Student: The target is an MmcQ/YjbR family DNA-binding protein from Shinella zoogloeoides: MISDDLVTMALGMPGAQENAHFGKRDFRVGEKIFMSLPDPGRAVLKFTPDQQSMVMETDPGLCAPVPGGWGRKGWTSVYFDGADGERVRELIAAAWRNVAPKRLVTPSLH

The starting binder is a nanobody: QVQLQESGGGLVQPGGSLRLSCAASGTDFDFFSAGWYRQAPGKERELVASIFDLGRTGYAESVEGRFTISRDNVKNTLYLQMNSLKPEDTAMYYCRDEVTASWGQGTQVTVSS

Modelled complex:
Amino acid sequence: MISDDLVTMALGMPGAQENAHFGKRDFRVGEKIFMSLPDPGRAVLKFTPDQQSMVMETDPGLCAPVPGGWGRKGWTSVYFDGADGERVRELIAAAWRNVAPKRLVTPSLH
Amino acid sequence: QVQLQESGGGLVQPGGSLRLSCAASGTDFDFFSAGWYRQAPGKERELVASIFDLGRTGYAESVEGRFTISRDNVKNTLYLQMNSLKPEDTAMYYCRDEVTASWGQGTQVTVSS
Repeated sequence: MISDDLVTMALGMPGAQENAHFGKRDFRVGEKIFMSLPDPGRAVLKFTPDQQSMVMETDPGLCAPVPGGWGRKGWTSVYFDGADGERVRELIAAAWRNVAPKRLVTPSLH
Repeated sequence: QVQLQESGGGLVQPGGSLRLSCAASGTDFDFFSAGWYRQAPGKERELVASIFDLGRTGYAESVEGRFTISRDNVKNTLYLQMNSLKPEDTAMYYCRDEVTASWGQGTQVTVSS
């Protein structure tokens, strides 16, 4: 996989928008970041701590916590070079769901 | 919600230096993706310095080589070292945590002869 594949997946999420600060790309819904692309081959996704633990267990070597307090809160590096595209798409959707306004996650509840 | 408080602004002569600080409240907060913005009277707020991820930095062309962003996650503090200050740097300076989209209240920097 390459970064453009993840960009396409992230922007496909409802209400997702890209932001760029000095060449750093991040992806937001409701102004909250659910994904960033800090390096070639590495994305950072907003997981819950439970999701982070599950992915580390089920997909060894795919991800690691980011350093410090944000890592303890579930923010996770995902190494997507050579990763399965369907799996990465599922992880991006999970991250988006964690920060999206409730209305966008369950639109039929009106 | 993260609460941010800037300090270190003031009046300084051209060529002088200031160090701005942004303290975050909370016991388990780290600056991961954050920036310093400024707003001069009658202008839009602009990003002047960013730090993200493992410490990679970026700067607006107007301040590159003069300003240095850094963070100390033991103290939960974001810094902006401003050297060789010019009258054009006069503005209200704000820190922002990009992860939560949280803003500080701002600190005034005035560069005047």

Where does it sit?

Tutor: Across the target's strands, including hydrophobic I33, V44 and W75, with V66 on a loop and W70 on a helix. The site also holds H21, F22, basic K24, R28, R42 and K73, and acidic E31 and D39. Numbering is sequential along each chain, not by an antibody scheme. All structures are computed, and each outcome comes from comparing predicted interfaces, not from measurement.

Student: The first trial is S33H+Y59F. S33 in CDR1 has no steady contact, and Y59 in CDR2 grazes target F22. How would you characterise the impact on the bound state?

Tutor: It is predicted to be stabilised, so this becomes the current lead. H33 hydrogen-bonds to target H21, while F59 still only grazes F22. The new bond may help, but neither swap is tested alone.

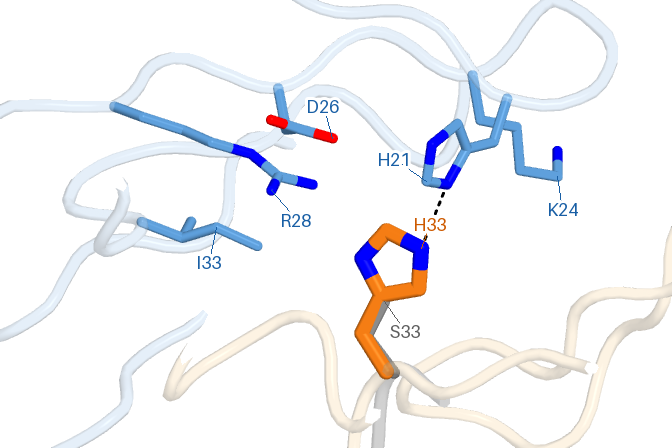
S33H near target H21 and R28, with the old side chain gray, the new one orange and target residues blue. The close-ups each come from a single predicted structure, whose polar contacts are dashed; some don't hold up in repeat predictions, and the text doesn't count them.

Student: F32 in CDR1 rests against target V44, V66, W70 and W75. Does F32V damage predicted binding?

Tutor: It does; predicted binding suffers, and the swap is dropped. V32 keeps only W70, probably because valine is too small to span this hydrophobic patch.

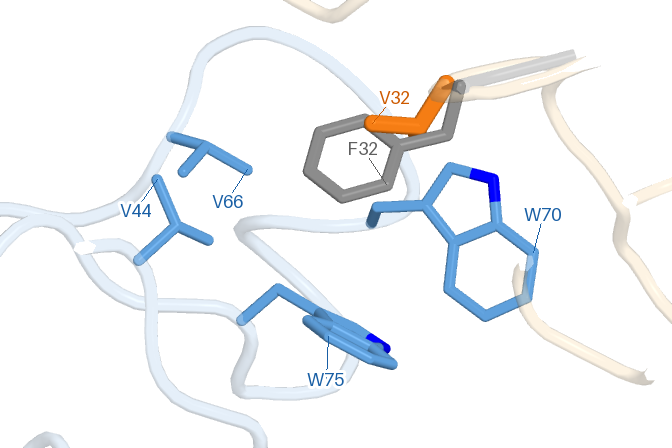
F32V with target V44, V66, W70 and W75.

Student: F52 in CDR2 lies against target H21 and K24. Does F52M hurt or help?

Tutor: Neither, by prediction, so F52 stays. M52 touches both residues, suggesting that another sizeable nonpolar side chain can serve. Elsewhere, contacts are both gained and lost.

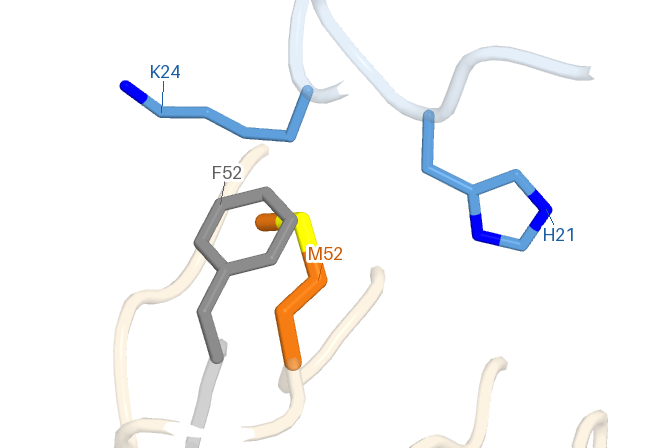
F52M with target H21 and K24.

Student: In CDR1, D28's backbone hydrogen-bonds to target K73, and F32 covers the hydrophobic patch. How does D28S+F32R affect the bound state?

Tutor: It is predicted to be greatly destabilised, and the current lead stands. S28 only brushes K73, and R32 keeps just target W70. A charge in that patch is probably costly, though the swaps' effects cannot be separated.

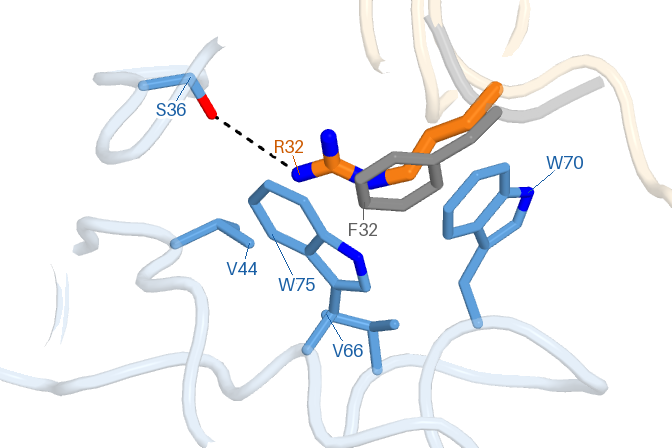
F32R with target V44, V66, W70 and W75.

Student: V99 in CDR3 touches target W70 and W75. Assess whether V99W damages predicted binding.

Tutor: It doesn't; predicted binding improves, and W99 joins the current lead. It contacts target I33, F34, M35, S36, V44, K46 and W75, and forms a backbone-to-backbone hydrogen bond with I33. The broad indole ring likely covers strand surface that valine cannot reach.

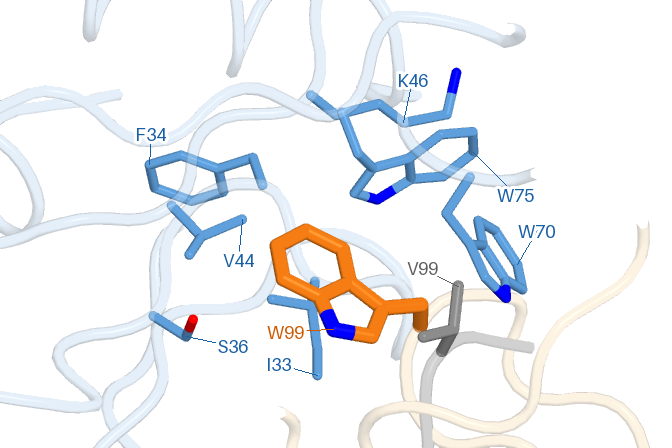
V99W with target I33, F34, V44, K46 and W75.

Student: F31 in CDR1 skims target W70. E98 in CDR3 lies against target H21 and R28, forming a salt bridge with the latter. Does F31Y+E98D hurt or help?

Tutor: It hurts predicted binding badly and is discarded. Y31 has no steady contact. D98 keeps the bridge but loses the packing, perhaps because aspartate is shorter, although either swap could be responsible.

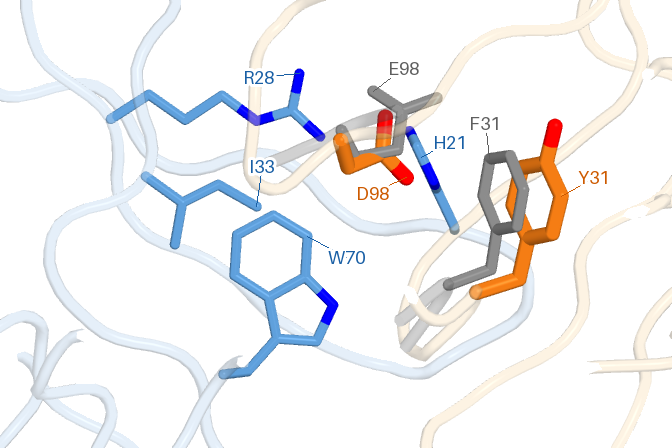
F31Y+E98D with target H21, R28, I33 and W70.

Student: In CDR2, D53 touches target P38 and pairs with target R42, while R56 sits near the like charge of target K24. What does D53T+R56S do to the bound state?

Tutor: The modelled complex is much less stable, so neither swap stays. T53 has no lasting contact, and S56 hardly reaches K24. Losing the R42 salt bridge plausibly outweighs any relief of repulsion, but R56S may cost something too.

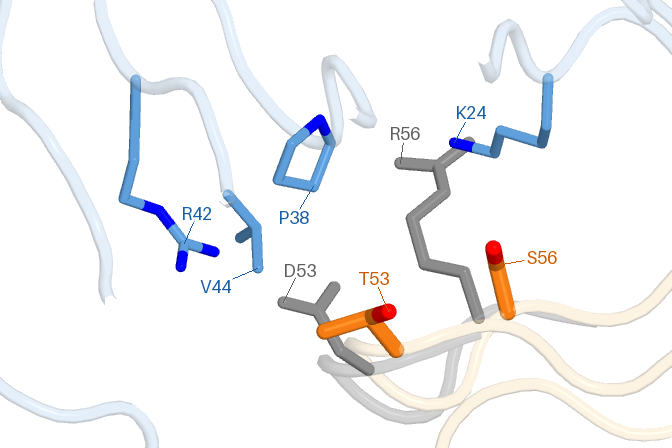
D53T+R56S with target K24, P38 and R42.

Student: Back to binder F52, against target H21 and K24. Does F52E damage predicted binding?

Tutor: It does; predicted binding suffers severely, and F52 remains. E52 touches K24 without forming a salt bridge and loses H21. Since methionine is tolerated, this spot seems to need nonpolar bulk.

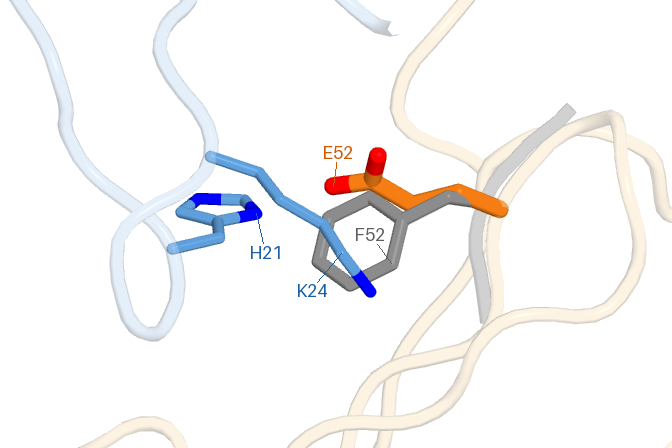
F52E with target H21 and K24.

Student: G55 in CDR2 has no steady target contact. Say whether G55D hurts or helps.

Tutor: It hurts in the prediction and is set aside. D55 has no steady partner either, so direct contacts don't explain this. Glycine may allow a loop shape that aspartate disfavors.

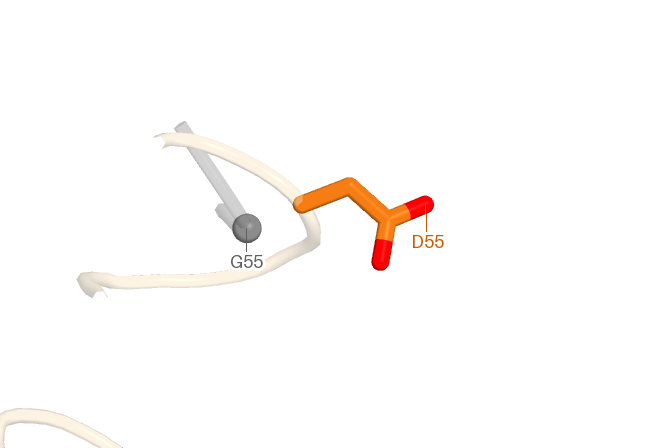
G55D, with no target residue close enough to draw.

Student: F29 in CDR1 leans on target W70. R96 in CDR3 forms a salt bridge with target E31, near the like charge of target R28. How would you characterise F29I+R96F?

Tutor: The bound state is predicted to be destabilised, leaving the current lead unchanged. I29 just grazes target K73, and F96 scarcely meets R28 and E31. The lost ring packing, the lost bridge or both may matter.

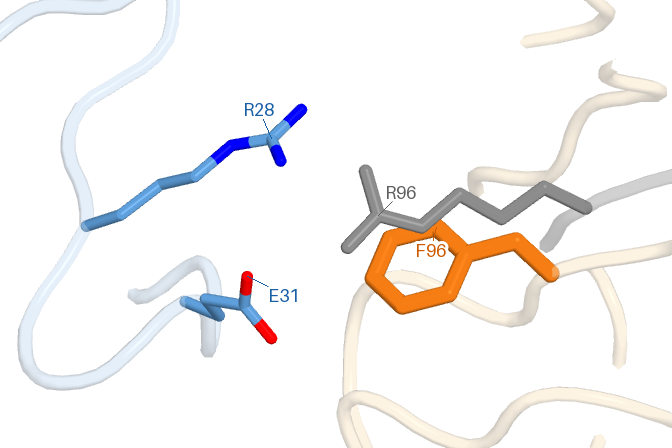
R96F with target R28 and E31.

Student: Binder R56 is still close to positively charged target K24. Does R56N damage predicted binding?

Tutor: Yes, predicted binding suffers, so arginine stays. N56 brushes K24, while binder D53 and W99 lose their contacts with target P38 and F34, respectively. Arginine may support the surrounding interface despite the nearby like charge.

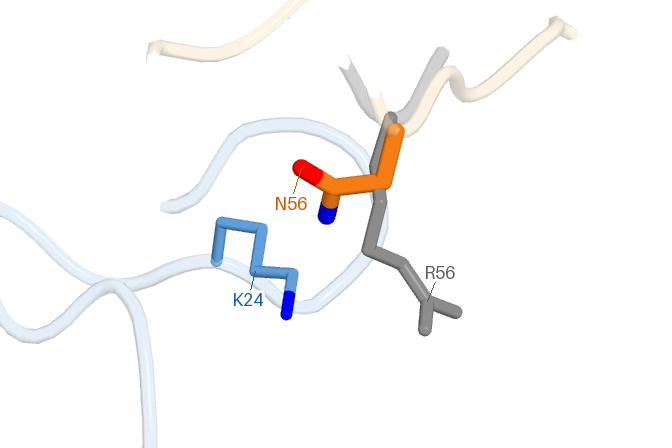
R56N with target K24.

Student: Binder E98 touches target H21 and pairs with target R28. Does E98K hurt or help?

Tutor: It is predicted to hurt greatly and is rejected. The binder cannot be placed with confidence, so there are no contacts to interpret. Repulsion between lysine and R28 is a reasonable guess.

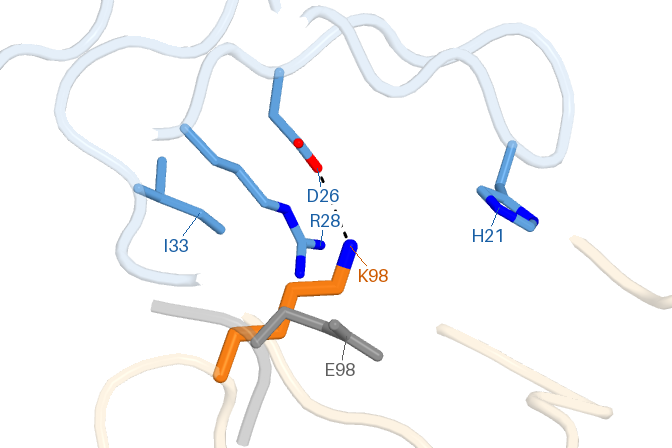
E98K with target H21, D26, R28 and I33.

Student: E98L replaces that same glutamate, beside target H21 and R28, with an uncharged residue. What happens to the bound state?

Tutor: It is strongly destabilised in the prediction, and E98 stays. The binder shifts, with L98 against target H21 and I33 and no bridge to R28. Together, the variants suggest that both glutamate's charge and its reach matter.

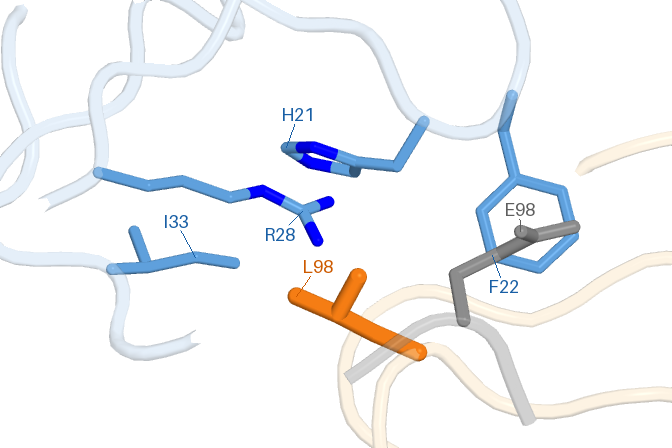
E98L with target H21, F22, R28 and I33, the old binder laid onto the new pose.

Student: D30 in CDR1 makes a backbone hydrogen bond to target W70. Assess whether D30K damages predicted binding.

Tutor: It does; predicted binding falls sharply, so D30 is kept. K30 loses that bond and only skims W70. A positive charge may be unwelcome near target R72 and K73.

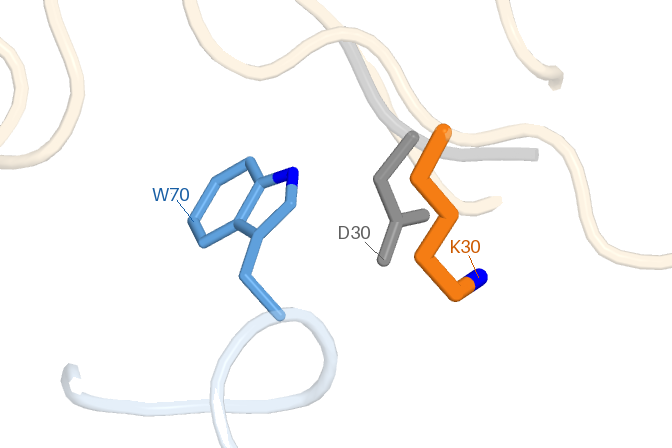
D30K with target W70, the old binder laid onto the new pose.

Student: Binder F29 rests on target W70. Does F29Y hurt or help?

Tutor: Neither; predicted binding is about the same, and the current lead holds. Y29 also rests on W70, so the ring apparently does the same job with an added hydroxyl.

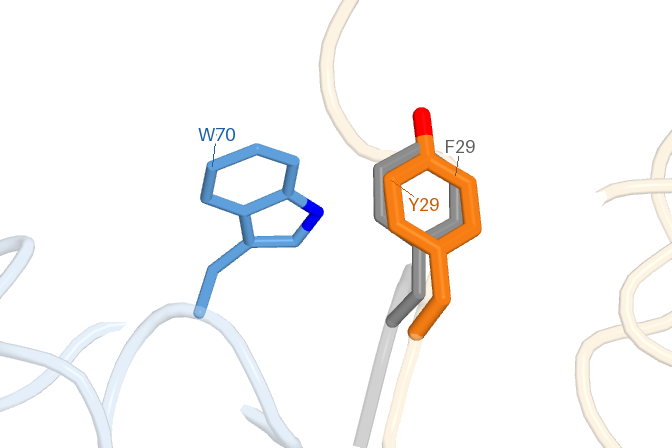
F29Y with target W70.

Student: In the current lead, D28 lies against target R72 and forms a salt bridge with it. How does D28V affect the bound state?

Tutor: It is predicted to be stabilised, making this the current lead. V28 has no steady contact, binder framework residue N73 now meets target W70, and binder H33 loses target H21. The contacts don't clearly explain the gain; CDR1 may settle differently.

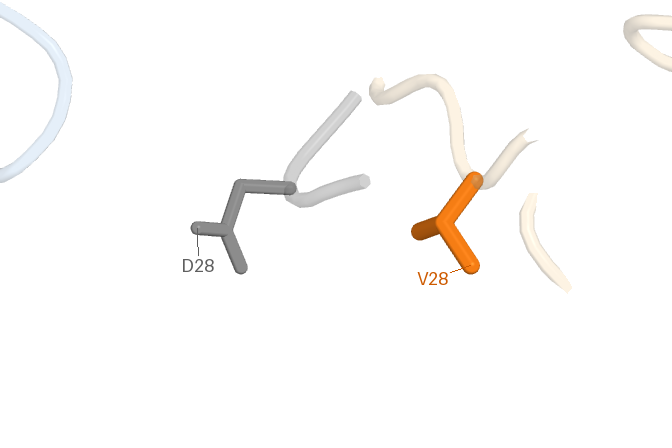
D28V, the old binder laid onto the new pose, with no target residue close enough to draw.

Student: Binder R56 now has a salt bridge to target D39, while remaining near target K24. Does R56N damage predicted binding in this setting?

Tutor: It does; predicted binding suffers heavily, and the swap is dropped. N56 grazes K24 and has no bridge, and several CDR1 contacts rearrange. Having the D39 bridge to lose may explain why the cost is larger than before.

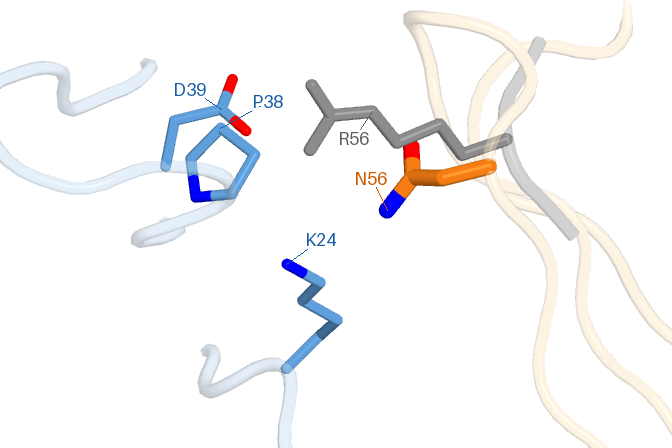
R56N with target K24, P38 and D39.

Student: Which design is best overall?

Tutor: The one carrying D28V+S33H+Y59F+V99W. It is predicted to bind far better than the start, with a confidently modelled interface: QVQLQESGGGLVQPGGSLRLSCAASGTVFDFFHAGWYRQAPGKERELVASIFDLGRTGFAESVEGRFTISRDNVKNTLYLQMNSLKPEDTAMYYCRDEWTASWGQGTQVTVSS

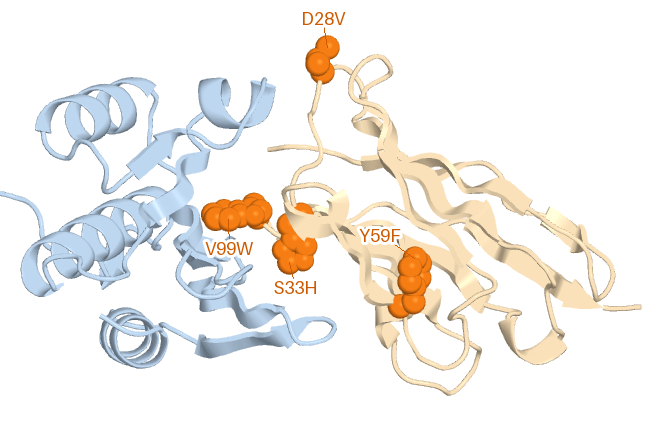
The final complex, with the target pale blue, the binder pale orange and the side chains from D28V+S33H+Y59F+V99W as orange spheres.

Student: So what does this target want from a binder?

Tutor: The predictions favor large aromatics on its hydrophobic surface: binder F32 against target V44, V66, W70 and W75, and binder W99 along the strands around target I33. Binder position 52 suits nonpolar bulk, phenylalanine or methionine, and position 29 accepts phenylalanine or tyrosine.

Around these, they favor matched charges, most clearly binder E98 with target R28, along with binder R56 with target D39 and binder D30 near target K73. Binder D53 and R96 pair with target R42 and E31, respectively, though their support comes from double swaps. V28 and the H33 and F59 combination are also favored, yet none has a firm target contact in the final model.

The predictions argue against shrinking binder F32, putting charge at binder 52 or probably 32, reversing the charge at 30 or 98, removing it at 56 or 98, and replacing G55 with aspartate. Not every salt bridge needs keeping, though: the one from binder D28 is given up with a predicted gain.